A glutamate on a helix of the target sits at the heart of this site, salt-bridged to arginines from the third helix of the starting binder. The target is a DUF6894 domain-containing protein from Microvirga, and the binder is an 87-residue minibinder. All structures and binding outcomes here come from computation, and none from experiment.

Target: MPRYFFHTFNGSAHPDTEGTELPGLEEAREEAVQTAGEIIRGQSKKSWKGCDWHMEVTDAAGRALFRLRFSLEELSGATS

Starting binder: DKEEEEYVIKNKKGNILFALVLSPDEENIYEKAKKFIEKILEKAGIDKRRFKRQLEKLKELYERGKKIEFIRIFSRIIRILRVLIQQ

This is the structural model for those sequences.
Amino acid sequence: MPRYFFHTFNGSAHPDTEGTELPGLEEAREEAVQTAGEIIRGQSKKSWKGCDWHMEVTDAAGRALFRLRFSLEELSGATS
Amino acid sequence: DKEEEEYVIKNKKGNILFALVLSPDEENIYEKAKKFIEKILEKAGIDKRRFKRQLEKLKELYERGKKIEFIRIFSRIIRILRVLIQQ
Repeated sequence: MPRYFFHTFNGSAHPDTEGTELPGLEEAREEAVQTAGEIIRGQSKKSWKGCDWHMEVTDAAGRALFRLRFSLEELSGATS
Repeated sequence: DKEEEEYVIKNKKGNILFALVLSPDEENIYEKAKKFIEKILEKAGIDKRRFKRQLEKLKELYERGKKIEFIRIFSRIIRILRVLIQQ
């Protein structure tokens, strides 16, 4: 089975050096969504202002396959 | 041996905090997986209820003999925990 690497970035890079064997890209996308969802949910005690979090998934050759991005943007009129 | 999976969680300095070796064919694989997850949650101060559904899924997959799916779900849980601990 192909091995996929789920690298996370939240101000600094947190490379995935272990990887996970999955049948294919569809499963890798599902794993990325599930992983990102739980990580983001766990940030409840942290400031969300200016949050720019993303995940990049690579294959074993290091080729970038896709990215997930989560961000919070302050809009005009929300601050004094 | 060739089907053994190693699971390692390190601190920010690179020191190993938790390690486990699993084989899909182990007869007590669920209890080993559950104990490992619960140890990490306790040490990290993470509420066990966040992973209740995932632990129930692991038990179901174990009881149904779904070994490949078991390892996939366990690997997902460990991946999530690794990130939560390092943040």

That glutamate is Glu31. Its helix also presents Thr35, Glu38, Ile39 and Arg41, while a neighboring target loop runs through His14, Asp16, Glu18 and Thr20. Every edit is made to the binder, and each mutant is compared with its parent, the best design so far.

## Mutant 1: Ser75

Lysine goes in place of Ser75, a third-helix residue with no stable target contact. The result is a large predicted gain, and this mutant becomes the parent. Lys75 hydrogen-bonds to the backbone of target Gly19 and lies against Thr20, while binder Tyr7 and Arg72 add contacts along the same loop. Reaching that loop apparently outweighs the nearby positive charge of target Arg3.

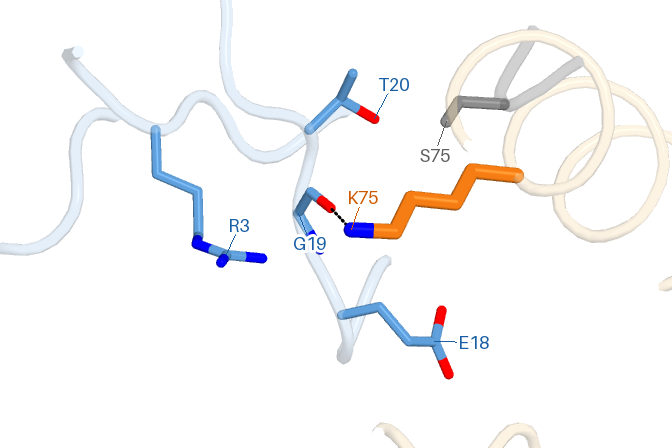
Lysine (orange) in place of Ser75 (gray), with target Arg3, Glu18, Gly19 and Thr20 in blue. These views use one predicted model apiece and draw its polar contacts as dashes; the text goes by what most predictions agree on, which may be fewer bonds.

## Mutant 2: Gln87

The binder's terminal Gln87 only grazes target Asn10, Gly42 and Gln43. Methionine in its place leaves predicted binding about the same, and the parent stays. Met87 finds no lasting partner, suggesting those glancing contacts contribute little.

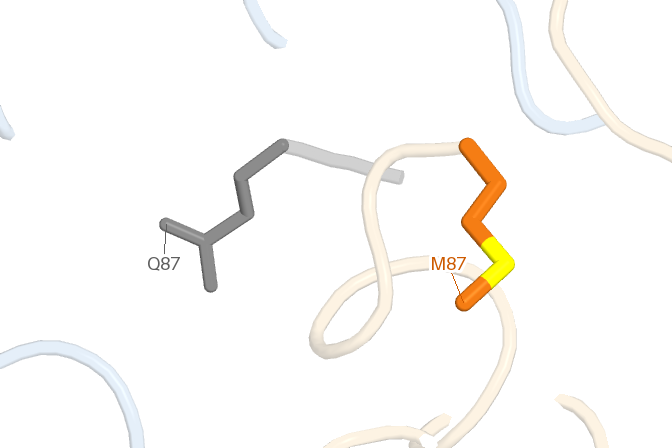
Methionine in place of Gln87, with the parent overlaid on the new pose.

## Mutant 3: Arg79 and Gln86

Serines go in place of Arg79 and Gln86. From the third helix, Arg79 rests against target Phe6, salt-bridges Asp16 and Glu31, and hydrogen-bonds to Thr20 and Thr35. In the tail, Gln86 touches target His14. A large predicted loss follows, and the binder cannot be placed reliably. Serine is probably too short to span the target's helix and loop as arginine does, though the edits are not separated here.

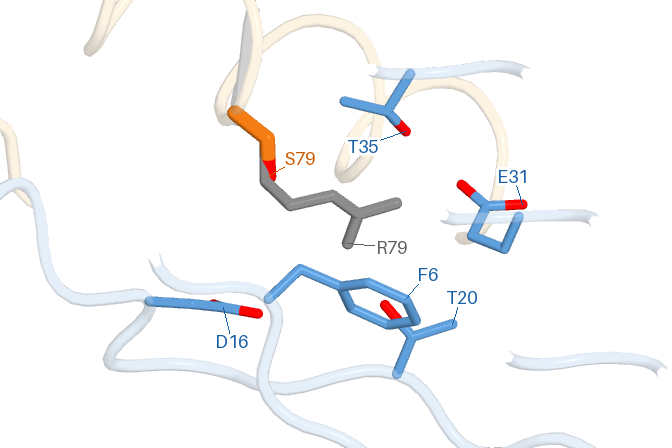
Serine in place of Arg79, with target Phe6, Asp16, Thr20, Glu31 and Thr35.

## Mutant 4: Glu3

Glutamine in place of Glu3 removes a charge from a loop residue with no regular target partner. The prediction is essentially unchanged, so the parent stands. Gln3 is equally unengaged, which likely explains the indifference.

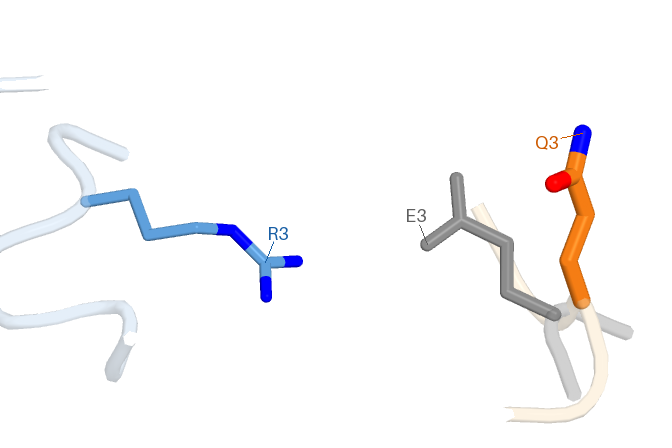
Glutamine in place of Glu3, with target Arg3.

## Mutant 5: Gln54 and Arg72

Leucines go in place of Gln54, which brushes target Glu38 from the second helix, and third-helix Arg72, which lies across target Thr20 and Leu22 and hydrogen-bonds to the Glu21 backbone. Together they bring a large predicted loss. Leu54 meets target Glu38, Leu72 keeps only target Leu22, and binder Arg79 loses its salt bridge to Asp16. A looser hold on the target loop is plausible, but neither edit can be blamed alone.

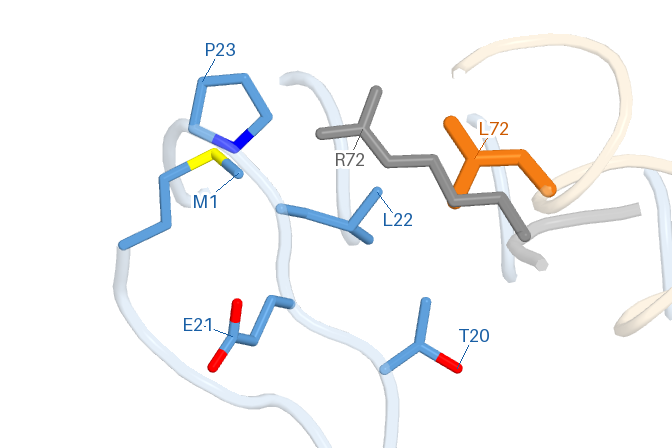
Leucine in place of Arg72, with target Thr20, Glu21 and Leu22.

## Mutant 6: Arg76 and Gln87

This mutant has isoleucine in place of Arg76 and methionine in place of the lightly engaged Gln87. Arg76, on the third helix, salt-bridges target Glu31 and leans on Gln34 and Thr35. The predicted loss is large, with no dependable model of the complex. Since Met87 alone is neutral, the likely cause is Ile76, which cannot pair with a carboxylate.

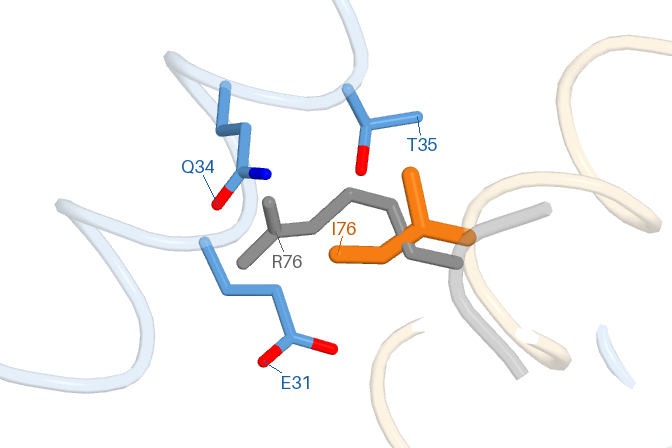
Isoleucine in place of Arg76, with target Glu31, Gln34 and Thr35.

## Mutant 7: Gln87

Leucine goes in place of Gln87, which skims target Asn10, Gly42 and Gln43. Predicted binding holds level, and the parent is kept. Like methionine, leucine settles on nothing, so the terminus seems to have no hydrophobic pocket within reach.

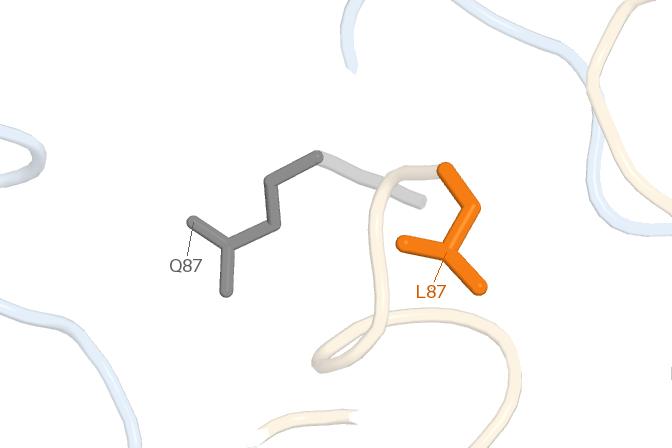
Leucine in place of Gln87, with the parent overlaid on the new pose.

## Mutant 8: Arg79

Tyrosine in place of Arg79 changes the residue linking target Asp16 and Glu31. This single edit gives a large predicted loss. Tyr79 hydrogen-bonds to target Thr8 and to the backbones of Phe6, Thr8 and His14, and still touches Asp16, but its salt bridges are gone. Neutral hydrogen bonds seem a poor substitute for a positive charge between acidic side chains.

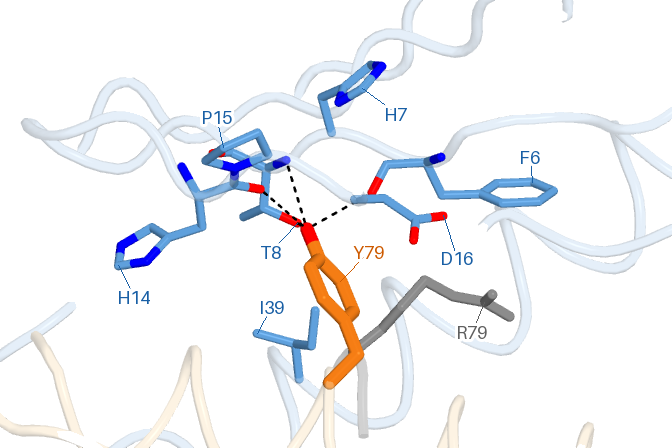
Tyrosine in place of Arg79, with target Phe6, Thr8, His14 and Asp16.

## Mutant 9: Arg50

On the second helix, leucine goes in place of Arg50, which makes only faint contact with target Arg41 and Gly42. A predicted gain makes this the new parent. Leu50 sits against Gly42, and its backbone hydrogen-bonds to Arg41. Removing a positive charge beside the target's arginine probably lets the helix settle there.

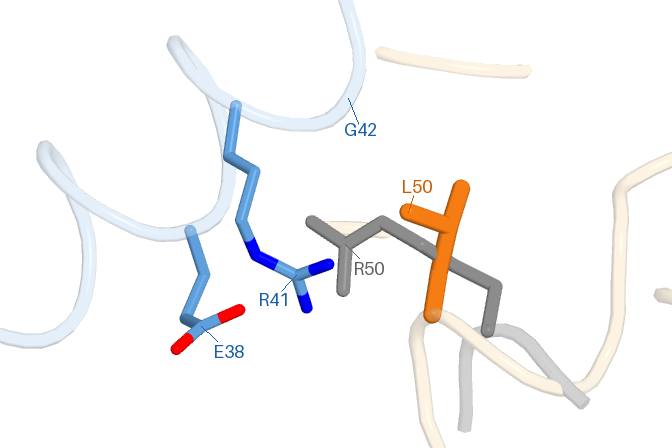
Leucine in place of Arg50, with target Glu38, Arg41 and Gly42.

## Mutant 10: Arg82

Third-helix Arg82 forms a salt bridge with target Glu18. With isoleucine in its place, the design suffers a large predicted loss. Ile82 touches target His14 instead, and the salt bridge from binder Glu5 to target Arg3 also disappears. The charge pair with Glu18 likely helps secure this edge of the interface.

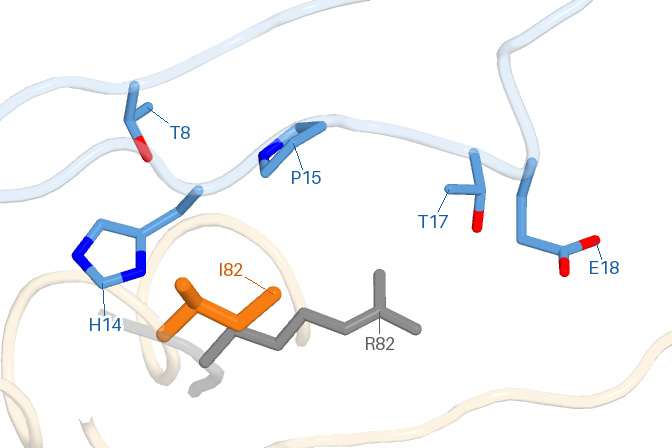
Isoleucine in place of Arg82, with target His14 and Glu18.

## Mutant 11: Ile68 and Ile80

The third helix receives arginine in place of Ile68, which has no steady partner, and valine in place of Ile80, which rests on target Glu38 and Ile39. The pair yields a predicted gain, and both edits carry forward. Arg68 remains unengaged and Val80 keeps the same neighbors, while hydrogen bonds appear from binder Gln54 to target Glu38 and from the Arg82 backbone to target His14. The smaller valine may allow closer seating, but the credit cannot be divided.

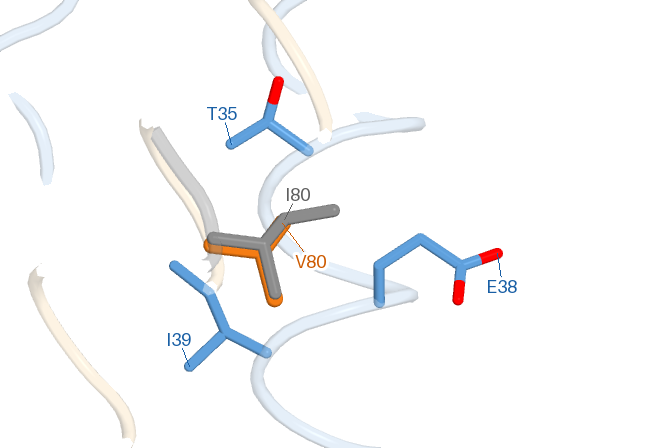
Valine in place of Ile80, with target Thr35, Glu38 and Ile39.

## Mutant 12: Val80

Glutamate in place of Val80, against target Glu38 and Ile39, produces a predicted loss. Glu80 gains a salt bridge to target Arg41 but lies close to the negative Glu38. That repulsion, plus the cost of partly burying a charge, probably outweighs the new pairing.

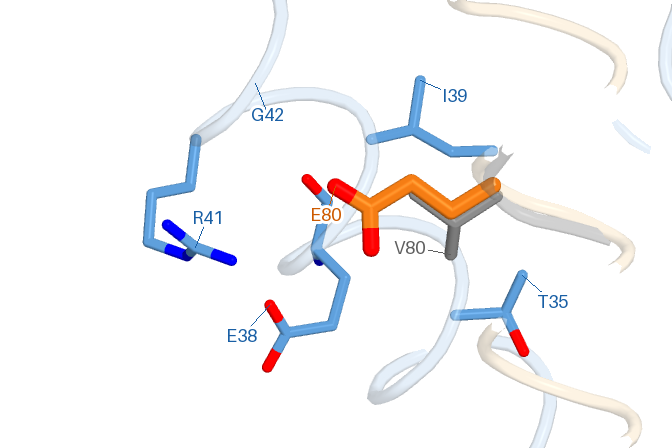
Glutamate in place of Val80, with target Glu38, Ile39 and Arg41.

## Mutant 13: Glu26 and Lys66

Aspartate goes in place of Glu26 and glutamate in place of Lys66, both loop residues off the interface. The prediction hardly moves, and the parent remains. Neither new side chain engages the target, which presumably explains why even a charge reversal is tolerated.

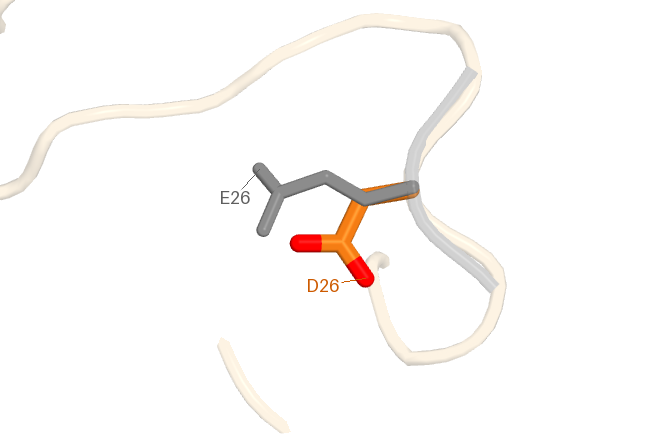
Aspartate in place of Glu26.

## Mutant 14: Glu5

In the first strand, threonine goes in place of Glu5, the salt-bridge partner of target Arg3. There is no clear predicted gain or loss, so the edit is not kept. Thr5 lies against target Glu18 instead. Either that contact compensates or the salt bridge is worth little.

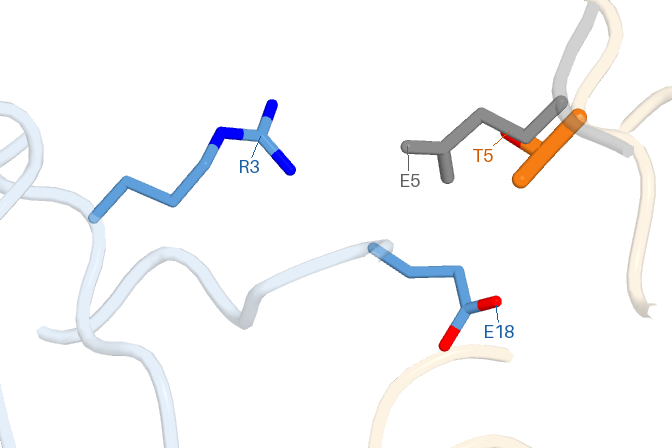
Threonine in place of Glu5, with target Arg3 and Glu18.

## Mutant 15: Gln54 and Leu58

The second helix takes arginine in place of Gln54, now hydrogen-bonded to target Glu38, and methionine in place of Leu58, which lacks a stable target contact. The outcome is a large predicted loss. Arg54 salt-bridges Glu38, Met58 stays unengaged, and the Arg82 backbone loses its bond to target His14. These contacts do not explain so large a drop.

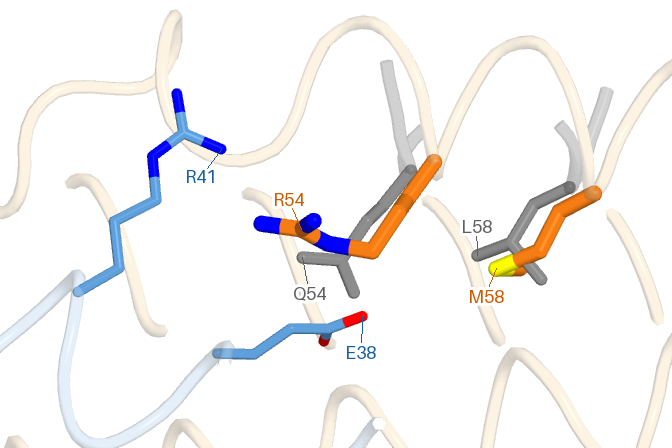
Arginine in place of Gln54 and methionine in place of Leu58, with target Glu38 and Arg41.

## Mutant 16: Gln54

Arginine in place of Gln54, the hydrogen-bond partner of target Glu38, now comes alone. It gives a predicted loss, though a smaller one than the pair. Arg54 again salt-bridges Glu38, here close to target Arg41, and the backbone hydrogen bonds from binder Leu50 and Arg82 vanish. In both mutants the longer side chain may disturb the binder's seating, and Met58 may add a cost of its own.

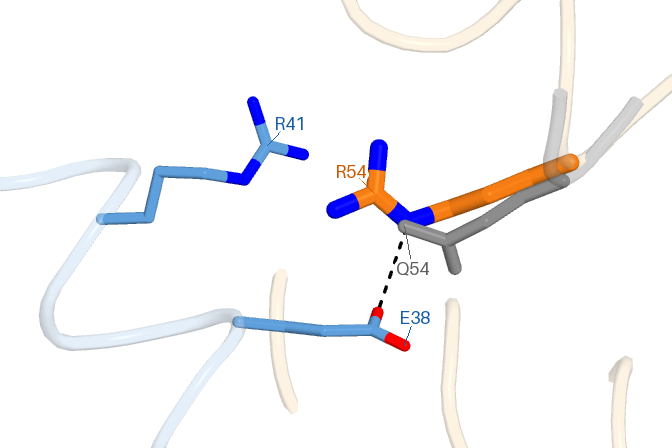
Arginine in place of Gln54, with target Glu38 and Arg41.

## Mutant 17: Gln86 and Gln87

Serines go in place of Gln86, which touches target His14, and Gln87, now without a steady partner. Predicted binding is about even, leaving the parent in place. Ser86 hydrogen-bonds to target Asn10 and His14, and Ser87 grazes Asn10 and Lys46. Binder Arg82 and Val83 lose their His14 contacts, so the changes may cancel.

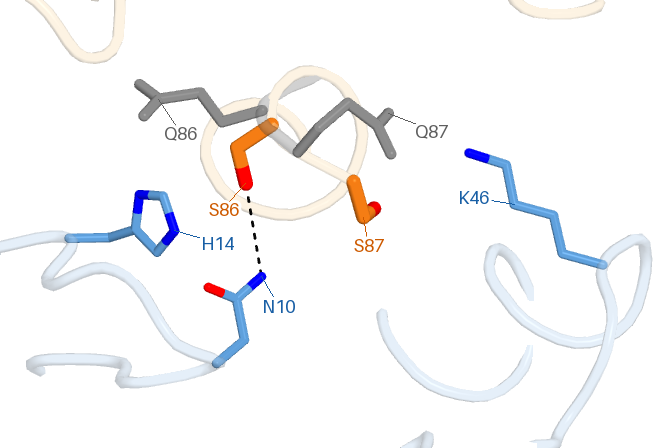
Serines in place of Gln86 and Gln87, with target Asn10, His14 and Lys46.

## What the predictions favor

The best design is mutant 11, a large predicted gain over the start. It carries leucine in place of Arg50, arginine in place of Ile68, lysine in place of Ser75 and valine in place of Ile80.

Final binder: DKEEEEYVIKNKKGNILFALVLSPDEENIYEKAKKFIEKILEKAGIDKRLFKRQLEKLKELYERGKKREFIRIFKRIIRVLRVLIQQ

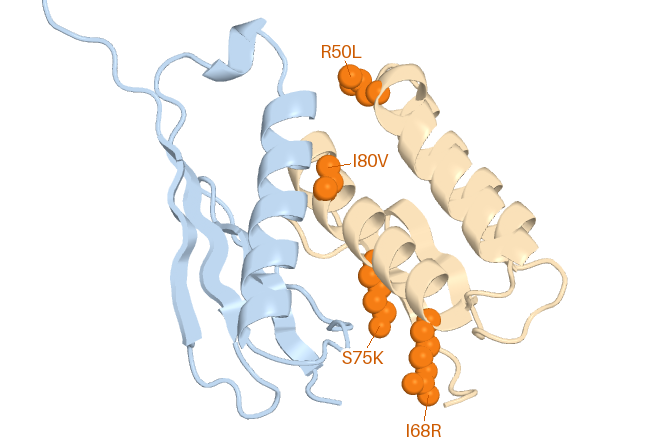
The final complex, with the target pale blue, the binder pale orange and the side chains that differ from the start as orange spheres.

The predictions favor long, positive side chains along the binder's third helix. Arg79 links target Asp16 and Glu31, and Arg82 pairs with target Glu18. Arg76 and Arg72 also meet Glu31 in the final model, though the evidence for them comes from combined edits. Lys75 adds a hold on the target loop's backbone.

Toward target Glu38, Ile39, Arg41 and Gly42, the predictions favor uncharged binder residues: leucine at 50, glutamine at 54 and a compact hydrophobic side chain at 80. Binder Val83 and Leu84 also pack here but are untested. Binder positions 3, 5, 26, 66, 86 and 87 tolerate the neutral-outcome edits described above.

The models disfavor trading the third helix's interface arginines for uncharged residues. They also disfavor placing a charge beside target Glu38 and Arg41, where a side chain that attracts one risks repelling the other.